# Mutating a nanobody against a bS18 alanine N-acetyltransferase

The target is [ribosomal protein bS18]-alanine N-acetyltransferase from Synechococcales.

Target sequence: MVTGPAPLSLSDLAACLQLDQQALGGLWTESQWRTELQEASRPGVGLWQGEALVAMACGWLILDELHITVVAVDPQWRRLGLGQQVLAALLAEARGRAASRATLEVATGNGAARGLYARFGFRDAGIRRGYYRSGEDALIQWLDLRT

Starting nanobody, numbered sequentially like the target: QVQLQESGGGLVQAGGSLTLSCAVSGLISSIDNMGWFRQAPGKEREFVAAIDLDVGSTYYTDSVKGRFTISRDNAKNTVFLQMNSLKPEDTAVYYCAAEGGILVVRPPHFQPYNYWGQGTQVTVSS

Predicted structure:
Amino acid sequence: MVTGPAPLSLSDLAACLQLDQQALGGLWTESQWRTELQEASRPGVGLWQGEALVAMACGWLILDELHITVVAVDPQWRRLGLGQQVLAALLAEARGRAASRATLEVATGNGAARGLYARFGFRDAGIRRGYYRSGEDALIQWLDLRT
Amino acid sequence: QVQLQESGGGLVQAGGSLTLSCAVSGLISSIDNMGWFRQAPGKEREFVAAIDLDVGSTYYTDSVKGRFTISRDNAKNTVFLQMNSLKPEDTAVYYCAAEGGILVVRPPHFQPYNYWGQGTQVTVSS
């Protein structure tokens, strides 16, 4: 049974490293994850199957903006609405902390993720060409959280 | 737990056509999107085309629009790249890639695809 969403904290470090490896192939080092989990301005939320983290969403609060840094779902747990749930929870946390806007980057070829963001009301704001190591562009999107 | 195997590369004359295939094995239900990338000698890898495996939406880099078509055959768990009107500039190693569960990644040092094939050479002679 999937539980949460729940805030991520330093006690969740091992679980974050594991999901990072499974879904992202090791995006951040242990030291970088410690920073993400310790900083009050860097909220994170997760969904759990028992003691395993199966989805996470993390971001940085900068002024009145939530800059979403990662949303990932364990590939074995996709198509169960978990990405939508963690994203909704992260956005709600940001609203509770008076954020007025949220922004994200997504690979231009990631149609599944882009479909999800359209349902939240994210709108296109630009392209960063050649942004990712693979050579793919990043689509920049913004969401107005006040309305 | 997902393996990708490209095939169909080779030597072709300018103006010709070639079809690349990417066979997918393993836990296919774990992937959401597939794509093709290419790397010419001395150049960085670049995005070519992508397809959403659920609804079939496609996206192409500008230099291949109207000439290349990405498609899939769900019965054979295969993704294709039909390359028409080939030019010497299309000469590269072509890679198939797949991703599942990656929704947002801001850090630019990341590649947003979990799984990659070994590549297949396409050479377009003038």

All structures and binding effects here are model predictions, and experiments might show something different.

## Trial 1: G100D and V105I

Problem: What happens to predicted affinity when G100D and V105I enter the binder's CDR3?

Solution: It falls. In the parent, Gly100 only grazes the target's Val73 and Pro75, while Val105 rests against the target's Leu27. The mutant has no reliable modelled pose, so contacts cannot explain the loss, and neither mutation can be singled out. The parent stays.

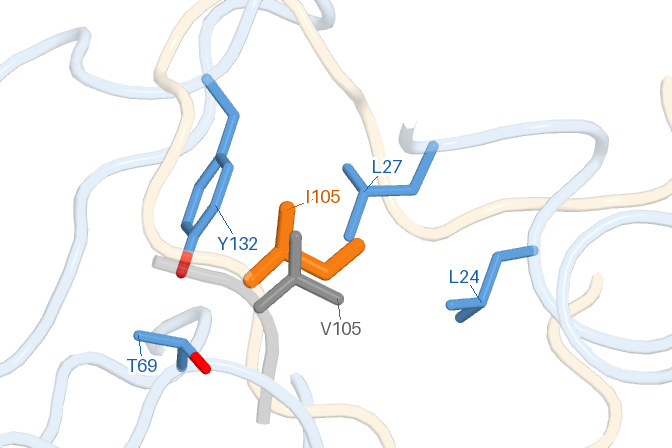
V105I near the target's Leu24, Leu27, Thr69 and Tyr132, with the old side chain gray, the new one orange and target residues blue. Here and below, any dashes link polar atoms that lie close in one sampled model; the text follows the consensus of the predictions, so the two can differ.

## Trial 2: S30R and P107S

Problem: Does modelled binding survive S30R in CDR1 and P107S in CDR3 intact?

Solution: Yes, and it improves greatly. Ser30 touches the target's Pro75 and hydrogen-bonds to Arg78 through its backbone; the longer Arg30 lacks that bond but lies against both Pro75 and Gln76. Ser107 trades proline's packing on the target's Leu27 and Trp28 for a backbone hydrogen bond to Tyr131, which the binder's His109 now also bonds to. Removing proline may let the loop settle, but the mutations share the credit. Both carry forward into the new parent.

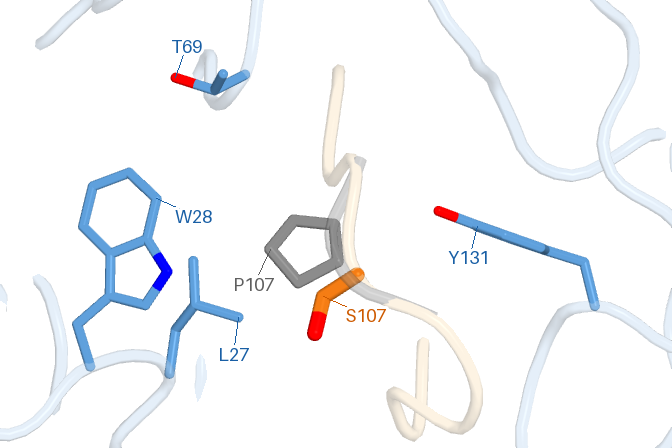
P107S beside the target's Leu27, Trp28, Thr69 and Tyr131.

## Trial 3: Y59H

Problem: Is Y59H expected to strengthen the binder's hold on the target?

Solution: No, predicted binding gets much weaker. Tyr59 in CDR2 lies against the target's loop at Thr108 and Gly109, which histidine hardly reaches. The smaller, more polar ring probably covers this surface poorly. Tyr59 stays.

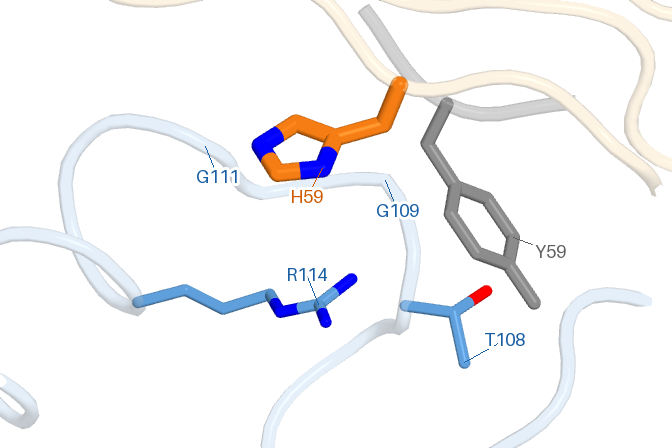
Y59H with the target's Thr108, Gly109, Gly111 and Arg114.

## Trial 4: D32S and P112T

Problem: In the model, do D32S and P112T together favour binding or disfavour it?

Solution: They strongly disfavour it. Asp32 in CDR1 forms salt bridges with the target's Arg78 and Arg79, whereas neutral serine merely touches Arg78. In CDR3, Pro112 contacts the target's Ala107 and Tyr132, and threonine keeps only Tyr132. Lost charge pairing, lost loop rigidity or both could be responsible. Neither mutation is kept.

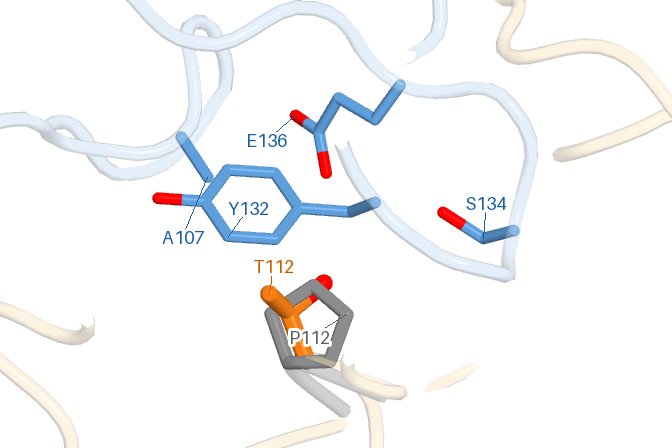
P112T among the target's Ala107, Tyr132, Ser134 and Glu136.

## Trial 5: V104H

Problem: What is the predicted effect of V104H on binding, in brief?

Solution: Strongly negative. Val104 in CDR3 nestles among the target's Ile68, Val70, Val71, Leu104 and Tyr117. Histidine adds hydrogen bonds to the target's backbone at Ile68 and Glu105 but loses Tyr117, and farther along the loop the binder's His109 and Phe110 each lose a contact. The ring may be too bulky here, displacing its neighbours. The parent is unchanged.

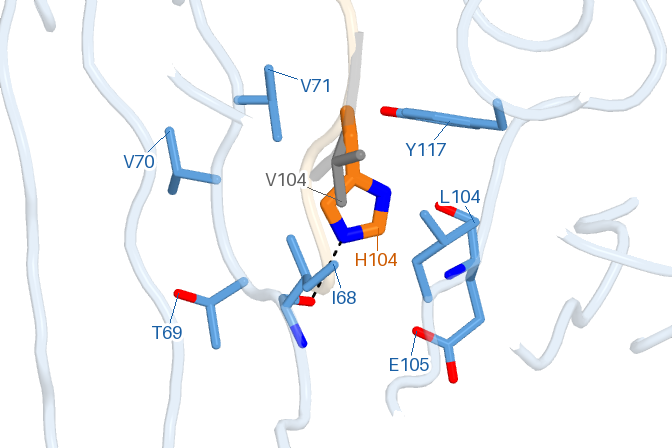
V104H against the target's Ile68 to Val71, Leu104, Glu105 and Tyr117.

## Trial 6: V104S

Problem: Is V104S predicted to be a gain-of-affinity mutation?

Solution: Yes, computed affinity improves. Serine gives up most of valine's hydrophobic packing but keeps the backbone pairing with the target's Val71, and it adds hydrogen bonds to the target's Tyr117 and Glu105 backbone. Taken with the histidine result, this suggests a cramped site that rewards a polar group only if it is small. V104S joins the parent.

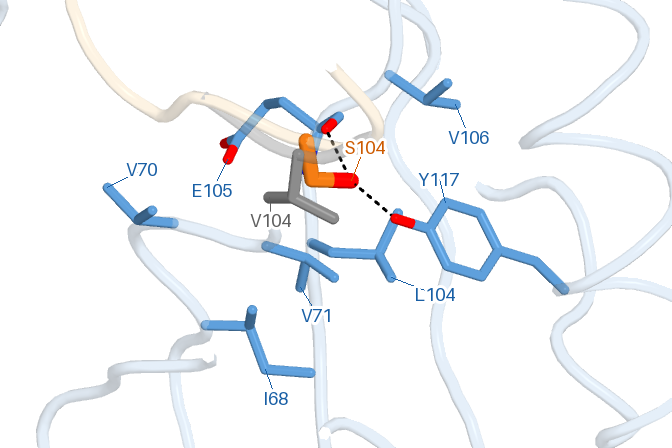
V104S with target residues including Val71, Glu105 and Tyr117.

## Trial 7: D32P and P112R

Problem: What happens to computed affinity when D32P and P112R are introduced?

Solution: It falls sharply. The binder gives up the charge that pairs with the target's Arg78 and Arg79, and swaps the compact proline beside the target's Tyr132 for a long, positive side chain. No dependable pose emerges, so the cause remains open. The parent stands.

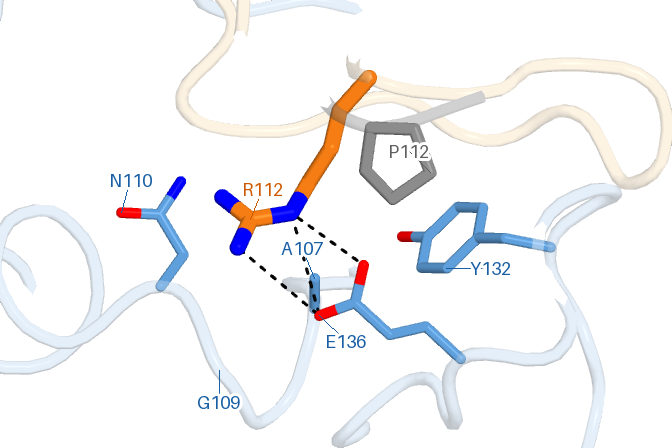
P112R near the target's Ala107, Gly109, Asn110, Tyr132 and Glu136.

## Trial 8: S29R

Problem: Does predicted binding come through S29R intact?

Solution: Yes, essentially unchanged. Ser29 in CDR1 hydrogen-bonds to the target's Arg78 through its backbone, and arginine does the same. The side chain seems to matter little, and the parent keeps serine.

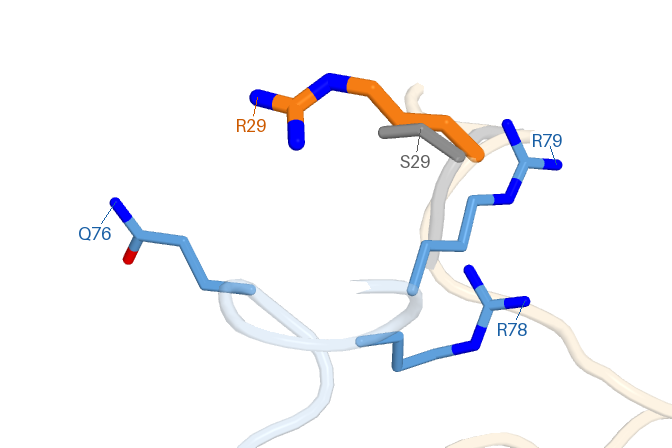
S29R beside the target's Gln76, Arg78 and Arg79.

## Trial 9: D54Q

Problem: Does D54Q strengthen the binder's modelled grip?

Solution: No, it stays roughly where it was. Asp54 in CDR2 forms a salt bridge with the target's Arg79; glutamine loses the charge pairing but still leans on the arginine. The bridge may be worth little, or a new backbone hydrogen bond from the binder's Ile31 to Arg79 may compensate. Asp54 is retained.

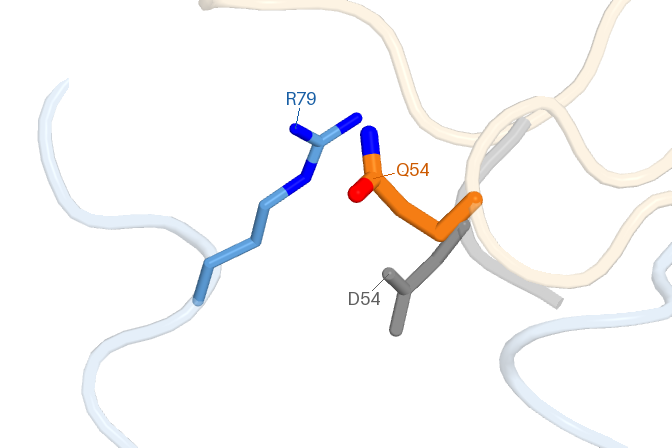
D54Q next to the target's Arg79.

## Trial 10: D32T

Problem: Do the predictions favour D32T or disfavour it?

Solution: They disfavour it. Threonine hydrogen-bonds to the target's Arg78 and touches Arg79 and Ala112, but cannot replace aspartate's salt bridges. The binder's Ser29 and Ile31 also lose their backbone bonds to Arg78, which now pairs with the binder's Glu99. This lone mutation suggests that Asp32 holds the arginine where CDR1 can grip it. Asp32 stays.

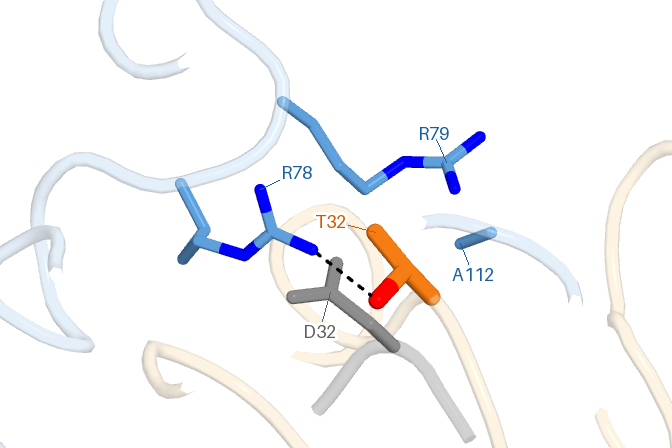
D32T with the target's Arg78, Arg79 and Ala112.

## Trial 11: F110V

Problem: How does F110V affect computed binding?

Solution: Negatively. Phe110 in CDR3 spreads across the target's Leu24, Leu27 and Tyr132. Valine keeps the backbone bond to the target's Arg133 but loses all of that packing, probably because it is too short. The parent keeps its ring.

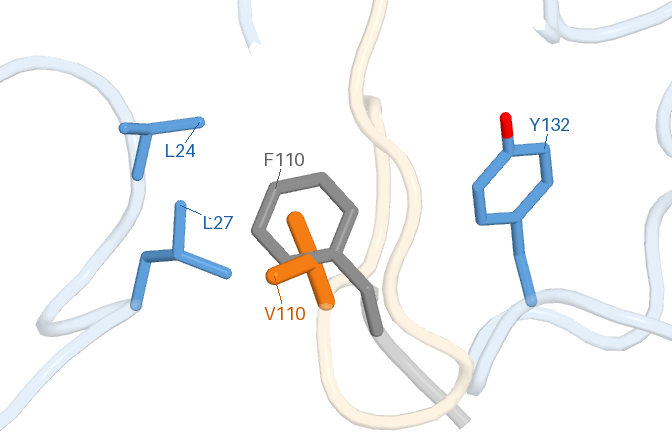
F110V facing the target's Leu24, Leu27 and Tyr132.

## Trial 12: G100L

Problem: Does the model make G100L a gain-of-affinity mutation?

Solution: No, it greatly reduces predicted affinity. Leucine presses on the target's Pro75, which glycine only brushes, but the binder's Arg30 loses its own contact there. The binder's Gly101 also loses its backbone bond to the target's Val73. The loop probably needs glycine's small size or flexibility, and Gly100 remains.

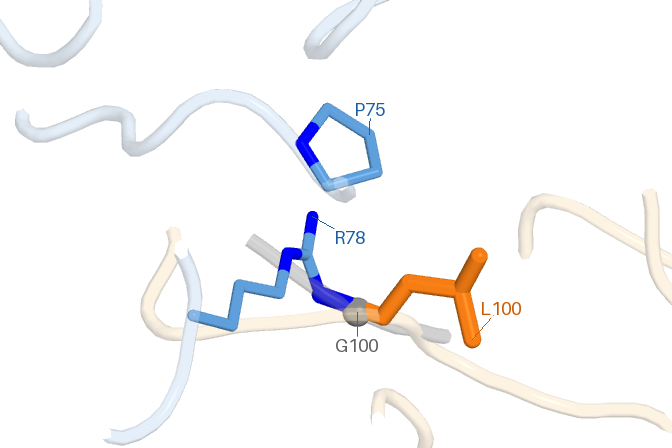
G100L by the target's Pro75 and Arg78.

## Trial 13: F110W

Problem: What happens to expected affinity when the binder takes on F110W?

Solution: It falls. Tryptophan keeps phenylalanine's packing on the target's Leu24, Leu27 and Tyr132 and adds a hydrogen bond to the Leu24 backbone. However, the binder's His109 loses its backbone bond to the target's Tyr131, as it does with F110V. The double ring may be broad enough to shift the loop. The mutation is dropped.

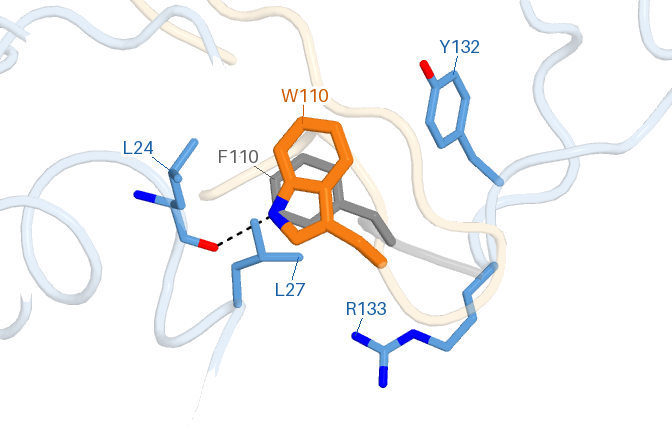
F110W with the target's Leu24, Leu27, Tyr132 and Arg133.

## Trial 14: F110Y

Problem: Does computed binding survive F110Y intact?

Solution: Yes, and it improves. Tyrosine preserves phenylalanine's packing and, like tryptophan, hydrogen-bonds to the backbone of the target's Leu24, this time with nothing lost elsewhere. A single ring apparently fits the space, and its hydroxyl supplies the extra bond. F110Y enters the parent.

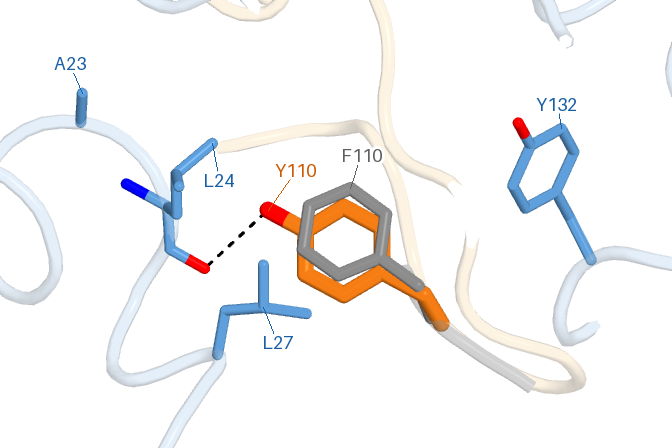
F110Y beside the target's Ala23, Leu24, Leu27 and Tyr132.

## Trial 15: Y113P

Problem: Is Y113P predicted to tighten the binder's hold?

Solution: No, modelled binding gets much weaker. Tyr113 in CDR3 only skims the target's Gly109 and Glu136, and proline makes no lasting contact. That small difference hardly explains the drop. A proline directly after the binder's Pro112 may distort the loop, which would fit the distant loss of Arg30's contacts with the target's Pro75 and Gln76. The parent is kept.

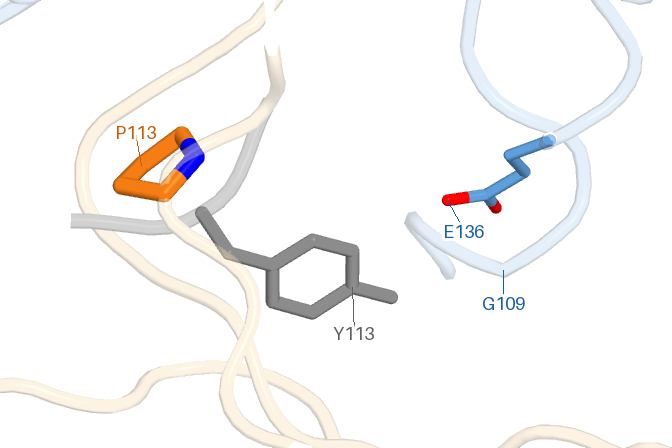
Y113P near the target's Gly109 and Glu136.

## The final design: S30R, V104S, P107S and F110Y

The best design overall comes from trial 14. It has a confidently modelled interface and is predicted to bind far better than the starting nanobody.

Final sequence: QVQLQESGGGLVQAGGSLTLSCAVSGLISRIDNMGWFRQAPGKEREFVAAIDLDVGSTYYTDSVKGRFTISRDNAKNTVFLQMNSLKPEDTAVYYCAAEGGILSVRSPHYQPYNYWGQGTQVTVSS

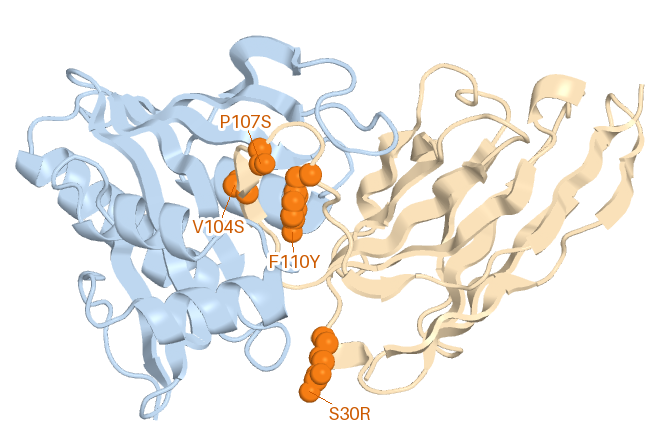
The whole final complex, with the target pale blue, the binder pale orange and side chains that differ from the start as orange spheres.

## What this target wants from a binder

The predictions favour a CDR3 whose residues 101 to 106 pair backbone to backbone with the target's strand at Val73, Val71 and Thr69. The binder's Arg106, never varied here, also forms a salt bridge with the target's Glu105. Within the loop, they favour glycine at 100, a small hydroxyl side chain at 104, and tyrosine at 110 to cover the target's Leu24, Leu27 and Tyr132 while adding a hydrogen bond.

Elsewhere on the binder, they favour a negative charge at 32 facing the target's Arg78, and tyrosine at 59 over the target's Thr108 and Gly109. Arg30 and Ser107 are favoured as a pair, while positions 29 and 54 each tolerate the one mutation tried.

The predictions argue against bulk at binder positions 100 and 104, a neutral residue at 32, histidine at 59, valine or tryptophan at 110, and proline at 113. Pro112 is safest kept, though it is only ever changed alongside Asp32. Above all, they favour new contacts that leave the surrounding backbone hydrogen bonds largely in place.